The target was a DUF3847 domain-containing protein from Bacillaceae. Its modelled binding site was a mostly helical surface of both hydrophobic and charged side chains.

Target sequence: MVQNTKSKILSIDEQIQKLKEKRNREVAKLERSAGKKFIESFNLEDKSSEEIQVFIEGLKEKFVPVESEMSTGEFTNEQSDKQA

Starting minibinder, 74 residues: SPLSPEERSLVERLKLAMIFAQALLARGASPDDRRTARELAEYVREIVEVQGSPRVERRVRVARRRVERRLRAQ

In silico complex, binder last:
Amino acid sequence: MVQNTKSKILSIDEQIQKLKEKRNREVAKLERSAGKKFIESFNLEDKSSEEIQVFIEGLKEKFVPVESEMSTGEFTNEQSDKQA
Amino acid sequence: SPLSPEERSLVERLKLAMIFAQALLARGASPDDRRTARELAEYVREIVEVQGSPRVERRVRVARRRVERRLRAQ
């Protein structure tokens, strides 16, 4: 009597997982498109990953004020580069 | 209330997407740039909704509002 109920529940869990994976793929598409557009829009195609990261950090300073959770680097990222 | 490490990583990525949107809009916002900035804002909204964490939503809300304001001003 209940053997098909357990099988149906497992099938529902599979469907939920497939929908989550599909949503993750759509999000990844947007992230790739945004990254490509960003690289092209700022002429970064020939820059290294490190140069791109420096550029991104500059944008962060310009467009997102540090004071939002600012007292100190709350994510343990308080090492400053370029000390020695 | 602190965020879990996974929530912190997600918040940082979503804020970065909003920084990209702001930079695109600050350059005079060609039709393609405006479309990309709008898509980024919609992507962030959808991810926050699926995540279902009020703390994540609050942490990105200010960044989202800044982008949405600039999209309306363009």

All structures and changes in binding described here were computed, and none was measured. The starting design had no reliable placement on the target. In each trial, a script made one or more replacements in the parent sequence, meaning the best binder design up to that point.

## Trial 1: Glu39→Ala

Carrying Glu39→Ala, the binder was predicted to bind worse than the parent sequence. The replacement removed an acidic side chain from the binder's second helix. Neither version could be placed reliably on the target, so no contact explained the loss. Glu39 was retained.

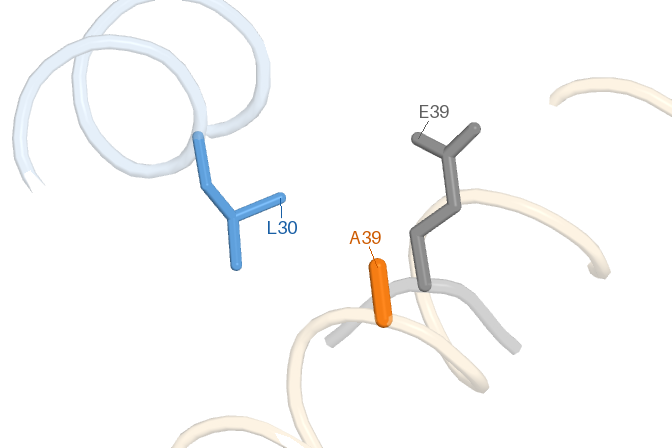
Glu39→Ala, with the old side chain in gray, the new one in orange and target Leu30 in blue. Each close-up shows one of several predicted models, with close polar atoms joined by dashes; the discussion ignores those that don't recur across predictions.

## Trial 2: Gln22→Glu

With Gln22→Glu, the predicted interaction was essentially undisturbed. The replacement added a negative charge to the binder's first helix with little change in shape. The binding position remained uncertain, leaving no contacts to compare, and Gln22 stayed.

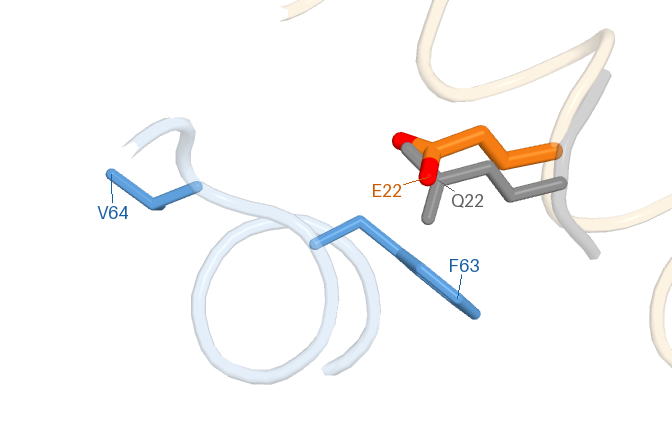
Gln22→Glu, shown with target Phe63 and Val64.

## Trial 3: Val50→Leu

Val50→Leu in the binder, when compared with the parent sequence, produced tighter predicted binding. The binder now took up a well-defined position, with Leu50 in its second helix resting against target Glu26 and Val27. Leucine reaches farther than valine, which may have let it meet the target valine and the hydrocarbon part of the glutamate. The replacement was carried forward.

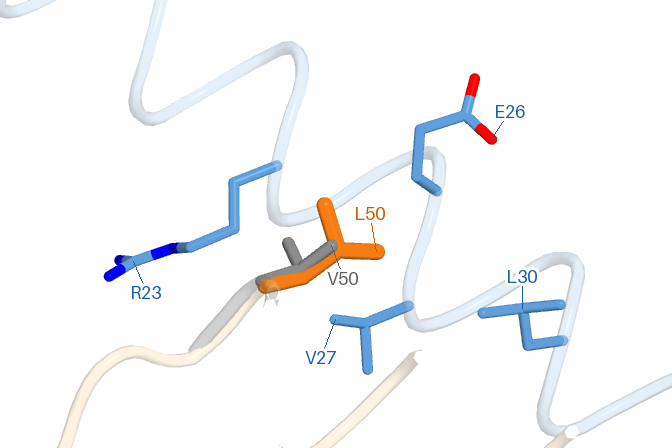
Val50→Leu with target Arg23, Glu26, Val27 and Leu30, the old binder superimposed on the new pose.

## Trial 4: Gln22→Val/Ile47→Leu

Carrying Gln22→Val/Ile47→Leu, the binder was expected to bind far worse than the parent sequence. Binder Gln22 had lain against target Phe63, and binder Ile47 against target Val27 and Leu30, but the variant had no clear binding position. Valine may have been too short to stand in for glutamine, or leucine's different branching may have spoiled a close fit. The two effects could not be separated, and both replacements were dropped.

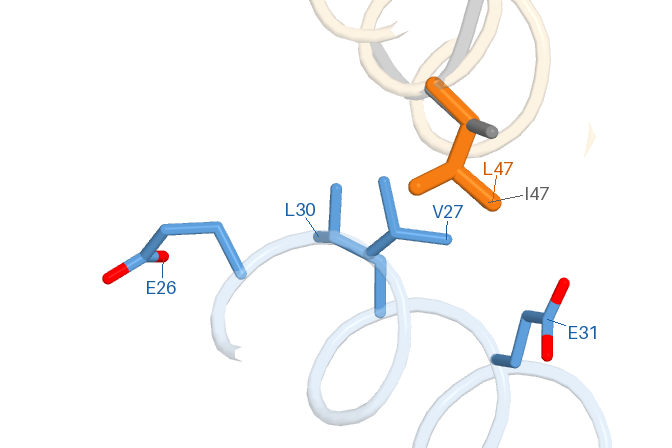
Ile47→Leu with target Glu26, Val27, Leu30 and Glu31, the variant superimposed on the parent's pose.

## Trial 5: Leu50→Gln

Due to Leu50→Gln, the modelled interaction was severely undermined. Leucine had covered target Glu26 and Val27, whereas with glutamine the binder could no longer be placed with confidence. Glutamine is similar in size but ends in a polar amide, which suggested that the position needed hydrophobic character as well as reach. Leu50 was kept.

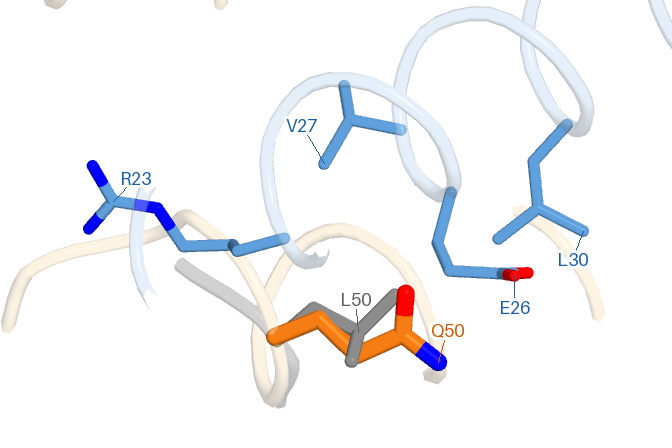
Leu50→Gln with target Arg23, Glu26, Val27 and Leu30, the variant overlaid on the parent's pose.

## Trial 6: Glu46→Gln

Glu46→Gln, compared with the parent sequence, produced about equivalent predicted binding. Both side chains leaned from the binder's second helix onto target Leu30. That contact probably relied on the methylene groups they share, making the charge at the tip unimportant. The parent sequence was unchanged.

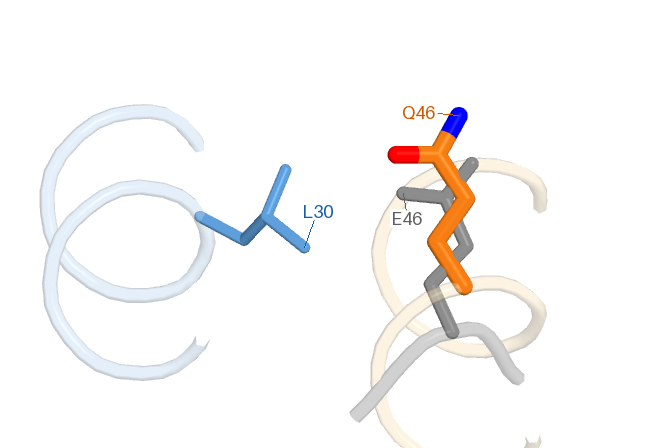
Glu46→Gln, shown with target Leu30.

## Trial 7: Arg13→Asn

Carrying Arg13→Asn, the binder was computed to bind worse than the parent sequence. Arg13, in the binder's first helix, had formed a salt bridge with target Glu31, and after the replacement the binding position became uncertain. Asparagine is short and neutral, so the loss of that charge pair was a likely cause. Arg13 stayed.

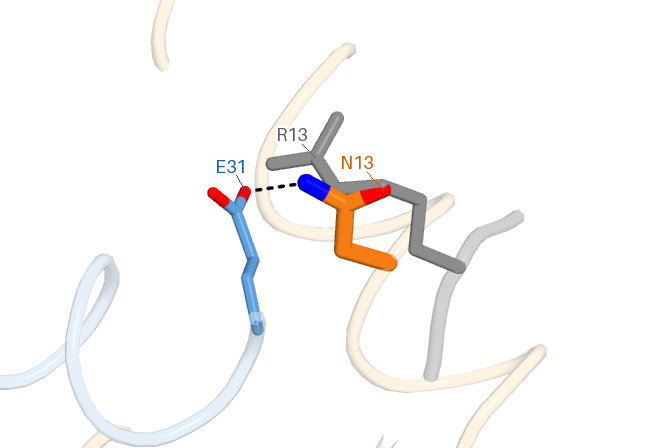
Arg13→Asn, shown with target Glu31.

## Trial 8: Leu10→Trp

Due to Leu10→Trp, the predicted interaction was weakened. Leu10, in the binder's first helix, had only grazed target Val27 and Glu31, and the tryptophan variant had no dependable placement. The bulky indole may have been hard to accommodate at this edge of the interface, although no contacts were available to confirm it. Leu10 was retained.

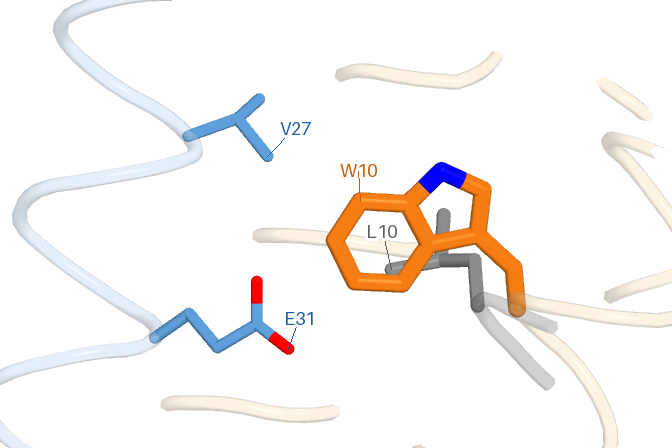
Leu10→Trp, shown with target Val27 and Glu31.

## Trial 9: Ala17→Phe

Ala17→Phe in the binder produced far tighter predicted binding than the parent sequence. Ala17 had made no lasting contact with the target, while phenylalanine extended from the first helix to target Glu31 and Ala34. The ring appeared to fill unused space, since a small residue such as the target's alanine leaves room for a large partner to lie close to the helix. Phe17 joined Leu50 in the parent sequence.

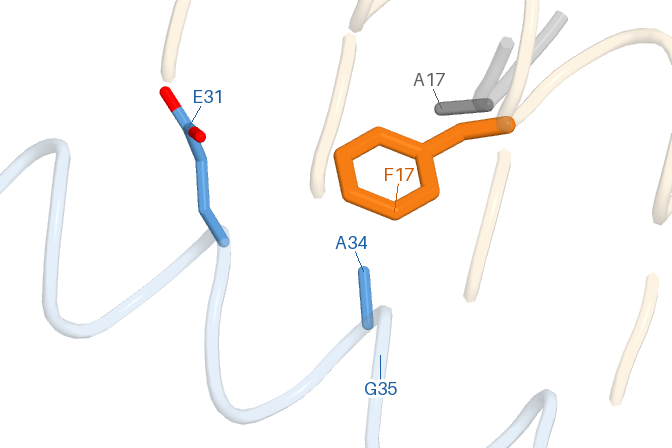
Ala17→Phe, shown with target Glu31, Ala34 and Gly35.

## Trial 10: Leu10→Tyr/Leu50→Tyr

Carrying Leu10→Tyr/Leu50→Tyr, the binder was predicted to bind far worse than the parent sequence. Binder Tyr10 settled against target Val27, which leucine had only brushed. Binder Tyr50 kept the contacts with target Glu26 and Val27 and added Arg23 and Leu30, while binder Thr36 gained target Lys37.

The broader contact did not explain the loss. One or both rings may have fitted awkwardly, but neither was tested alone. The pair was discarded.

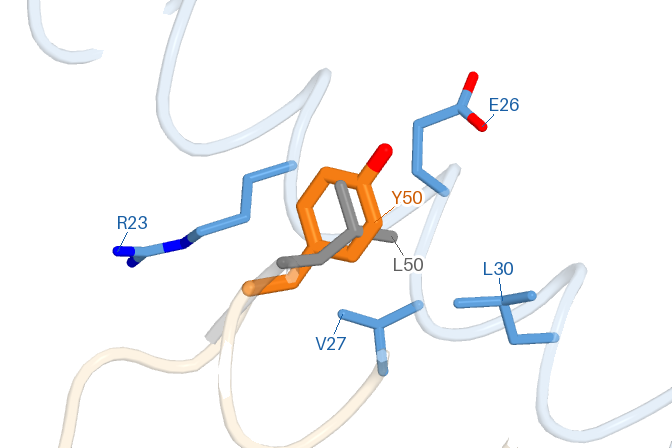
Leu50→Tyr, shown with target Arg23, Glu26, Val27 and Leu30.

## Trial 11: Leu40→Phe/Tyr43→Ile

Due to Leu40→Phe/Tyr43→Ile, the modelled interaction was reinforced. Both positions lay in the binder's second helix. Leu40 had touched only target Ala34, whereas Phe40 also reached target Lys37 and Phe38. Ile43 preserved tyrosine's contacts with target Leu30, Ser33 and Ala34 and added Lys37. Elsewhere, binder Arg27 lost its contact with target Phe42.

Contact between aromatic rings and better coverage of the lysine's hydrocarbon stem could both have helped, so the gain belonged to the pair. Both replacements were carried forward.

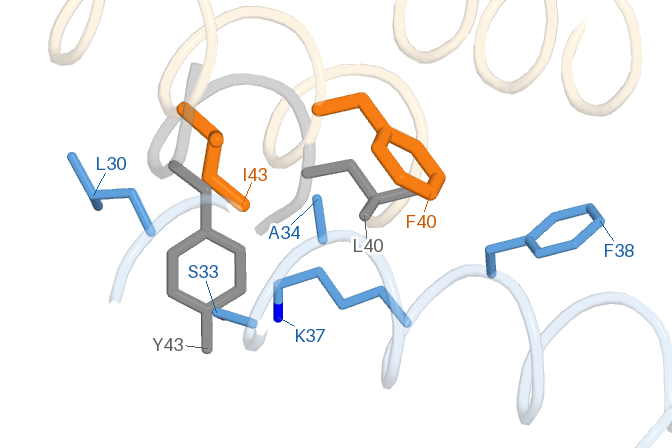
Leu40→Phe/Tyr43→Ile, shown with target Leu30, Ser33, Ala34, Lys37 and Phe38.

## Trial 12: Phe20→Met/Leu50→Asp

Phe20→Met/Leu50→Asp, compared with the parent sequence, produced far looser predicted binding. Phe20, in the binder's first helix, had sat among target Phe38, Ile56 and Leu59, and methionine held only Phe38. Binder Asp50 met target Arg23 in place of Glu26 and Val27. Binder Leu16, Leu24 and Ile43 also lost target Lys60, Ser41 and Ser33, respectively, although binder Arg27 gained target Phe42 and binder Thr36 gained target Lys37.

Poorer hydrophobic packing in two separate areas probably accounted for the drop. Neither replacement was kept.

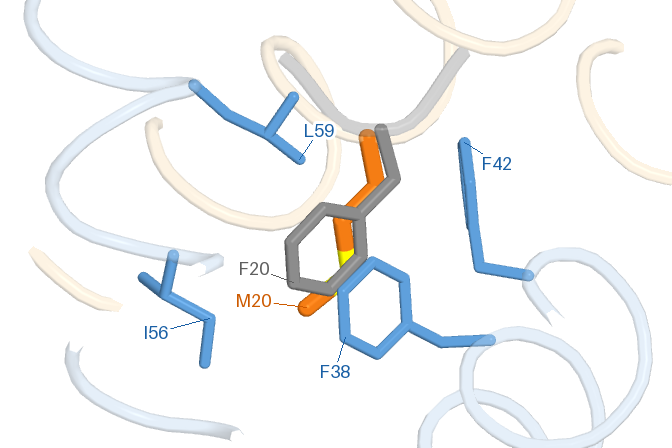
Phe20→Met, shown with target Phe38, Phe42, Ile56 and Leu59.

## Trial 13: Ala23→Phe

Carrying Ala23→Phe, the binder was expected to bind worse than the parent sequence. Ala23, in the binder's first helix, already touched target Phe42, Leu59 and Phe63, and phenylalanine found no further partners. Binder Phe20 gained target Phe42 and binder Thr36 gained target Lys37, but binder Leu24 and Ile43 parted from target Ser41 and Ser33, respectively.

Unlike the alanine formerly at position 17, this one seemed to fill its space already, so a ring may have pushed neighbouring surfaces apart. Ala23 stayed.

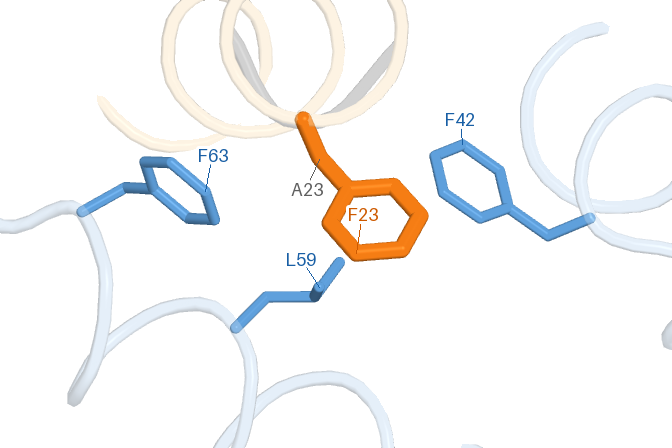
Ala23→Phe, shown with target Phe42, Leu59 and Phe63.

## Trial 14: Gln51→Glu

With Gln51→Glu, the computed interaction remained much as it was. Gln51, in the binder's second helix, had made glancing contact with target Arg23 and Val27, and glutamate merely brushed Arg23. No salt bridge appeared despite the opposite charges, perhaps because the position was too peripheral. Gln51 was retained.

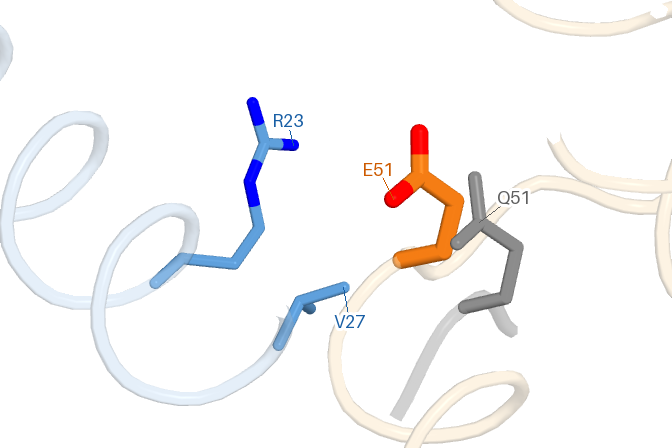
Gln51→Glu, shown with target Arg23 and Val27.

## Trial 15: Ser9→Ala/Phe17→Ala

Ser9→Ala/Phe17→Ala in the binder produced much looser predicted binding than the parent sequence. Position 9 made no consistent target contact with either side chain. At position 17, the ring's contacts with target Glu31 and Ala34 gave way to an alanine contact with target Leu30, and the binder shifted. Binder Arg13 lost its packing against target Glu31, and binder Leu16 left target Ile56 and Lys60. Binder Phe20, Leu24 and Arg27 picked up target Ala34, Lys37 and Phe42, respectively.

Given trial 9, removal of the ring was the likelier cause, although Ser9→Ala was not tested alone. The parent sequence stood.

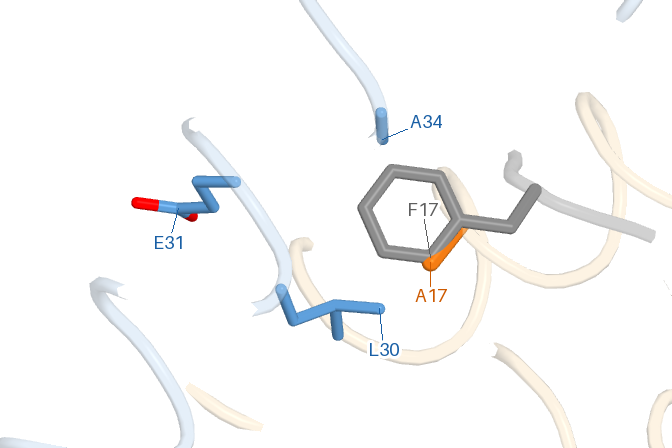
Phe17→Ala, shown with target Leu30, Glu31 and Ala34.

## Trial 16: Glu39→Asp

Carrying Glu39→Asp, the binder was predicted to bind much like the parent sequence. Both acids lay against target Lys37 and formed a salt bridge with it. Another bridge appeared between binder Lys15 and target Glu67, without evident benefit. Together with the loss on alanine in trial 1, where the placement was uncertain, this suggested that charge mattered more than length at position 39. Glu39 stayed.

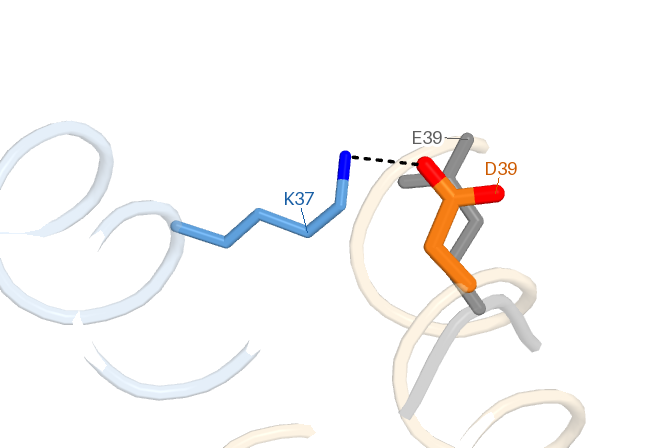
Glu39→Asp, shown with target Lys37.

## Trial 17: Val62→Gln

Val62→Gln left the modelled interaction essentially undisturbed. The position lay in the binder's third helix, and neither side chain engaged the target consistently, which probably explained the tolerance for a polar residue. The replacement was not adopted.

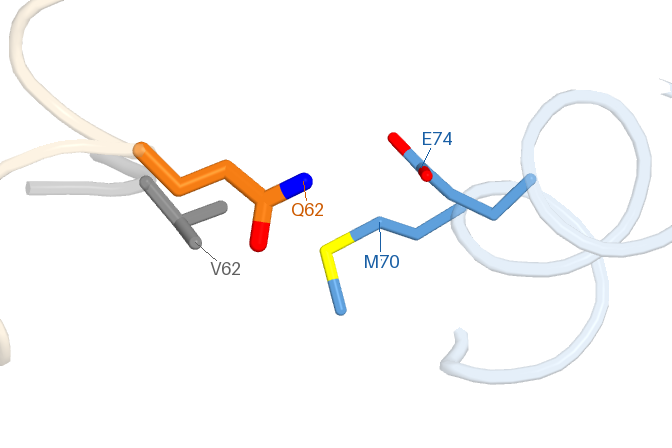
Val62→Gln, shown with target Met70 and Glu74.

## Trial 18: Leu50→Asp

Leu50→Asp, when compared with the parent sequence, produced looser predicted binding. Aspartate gave up leucine's contacts with target Glu26 and Val27 and only skimmed target Arg23, while binder Ile43 lost target Ser33. A short, charged side chain was presumably a poor cover for valine and may also have been repelled by the glutamate.

The loss was smaller than in trial 12, which had the same parent sequence, implying that Phe20→Met had added to the damage there. Leu50 was kept.

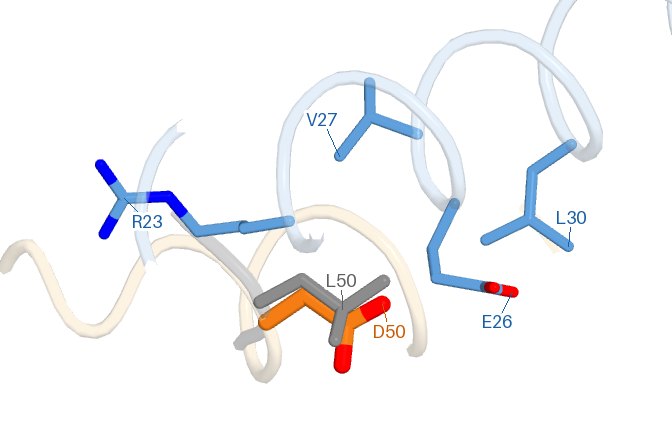
Leu50→Asp, shown with target Arg23, Glu26, Val27 and Leu30.

## Final design

The best design came from trial 11 and carried Ala17→Phe/Leu40→Phe/Tyr43→Ile/Val50→Leu. It was predicted to bind far better than the starting design, with a confidently modelled interface.

Final sequence: SPLSPEERSLVERLKLFMIFAQALLARGASPDDRRTAREFAEIVREIVELQGSPRVERRVRVARRRVERRLRAQ

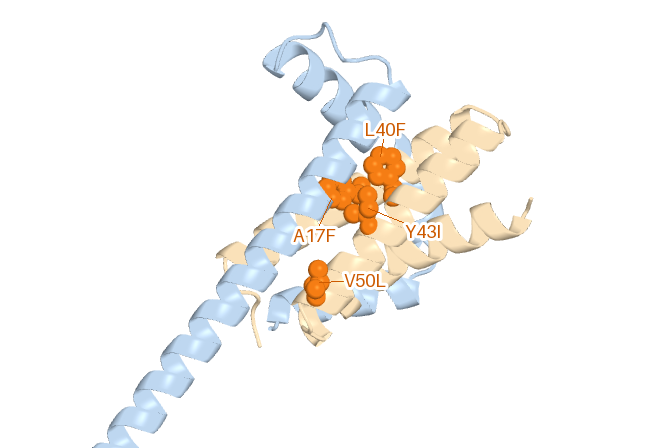
The final complex, with the target in pale blue, the binder in pale orange and side chains that differ from the start as orange spheres.

## What the target wanted from a binder

The predictions favored a hydrophobic face built from the binder's first two helices, with each side chain sized to its space. On the first helix, that meant a ring at position 17 over target Glu31 and Ala34, probably another at position 20 among target Phe38, Ile56 and Leu59, and a small alanine at position 23. Binder Leu16 and Ile19 extended this face but were never varied. On the second helix, the predictions favored Phe40 and Ile43 as a pair around target Ala34 and Lys37, and leucine at position 50 against target Glu26 and Val27, with binder Ile47 alongside.

They also favored charge pairs flanking that face: arginine at binder position 13 for target Glu31, and either acid at position 39 for target Lys37. The replacements tried at binder positions 46, 51 and 62 made little difference.

The choices to avoid, on these predictions, were polar or charged residues at binder position 50, bulky rings at positions 10 and 23, and removal of either charge pair or of the ring at position 17. Gln22→Val/Ile47→Leu and Leu10→Tyr/Leu50→Tyr were strongly disfavored as pairs. Added bulk appeared to help only where there was room to fill.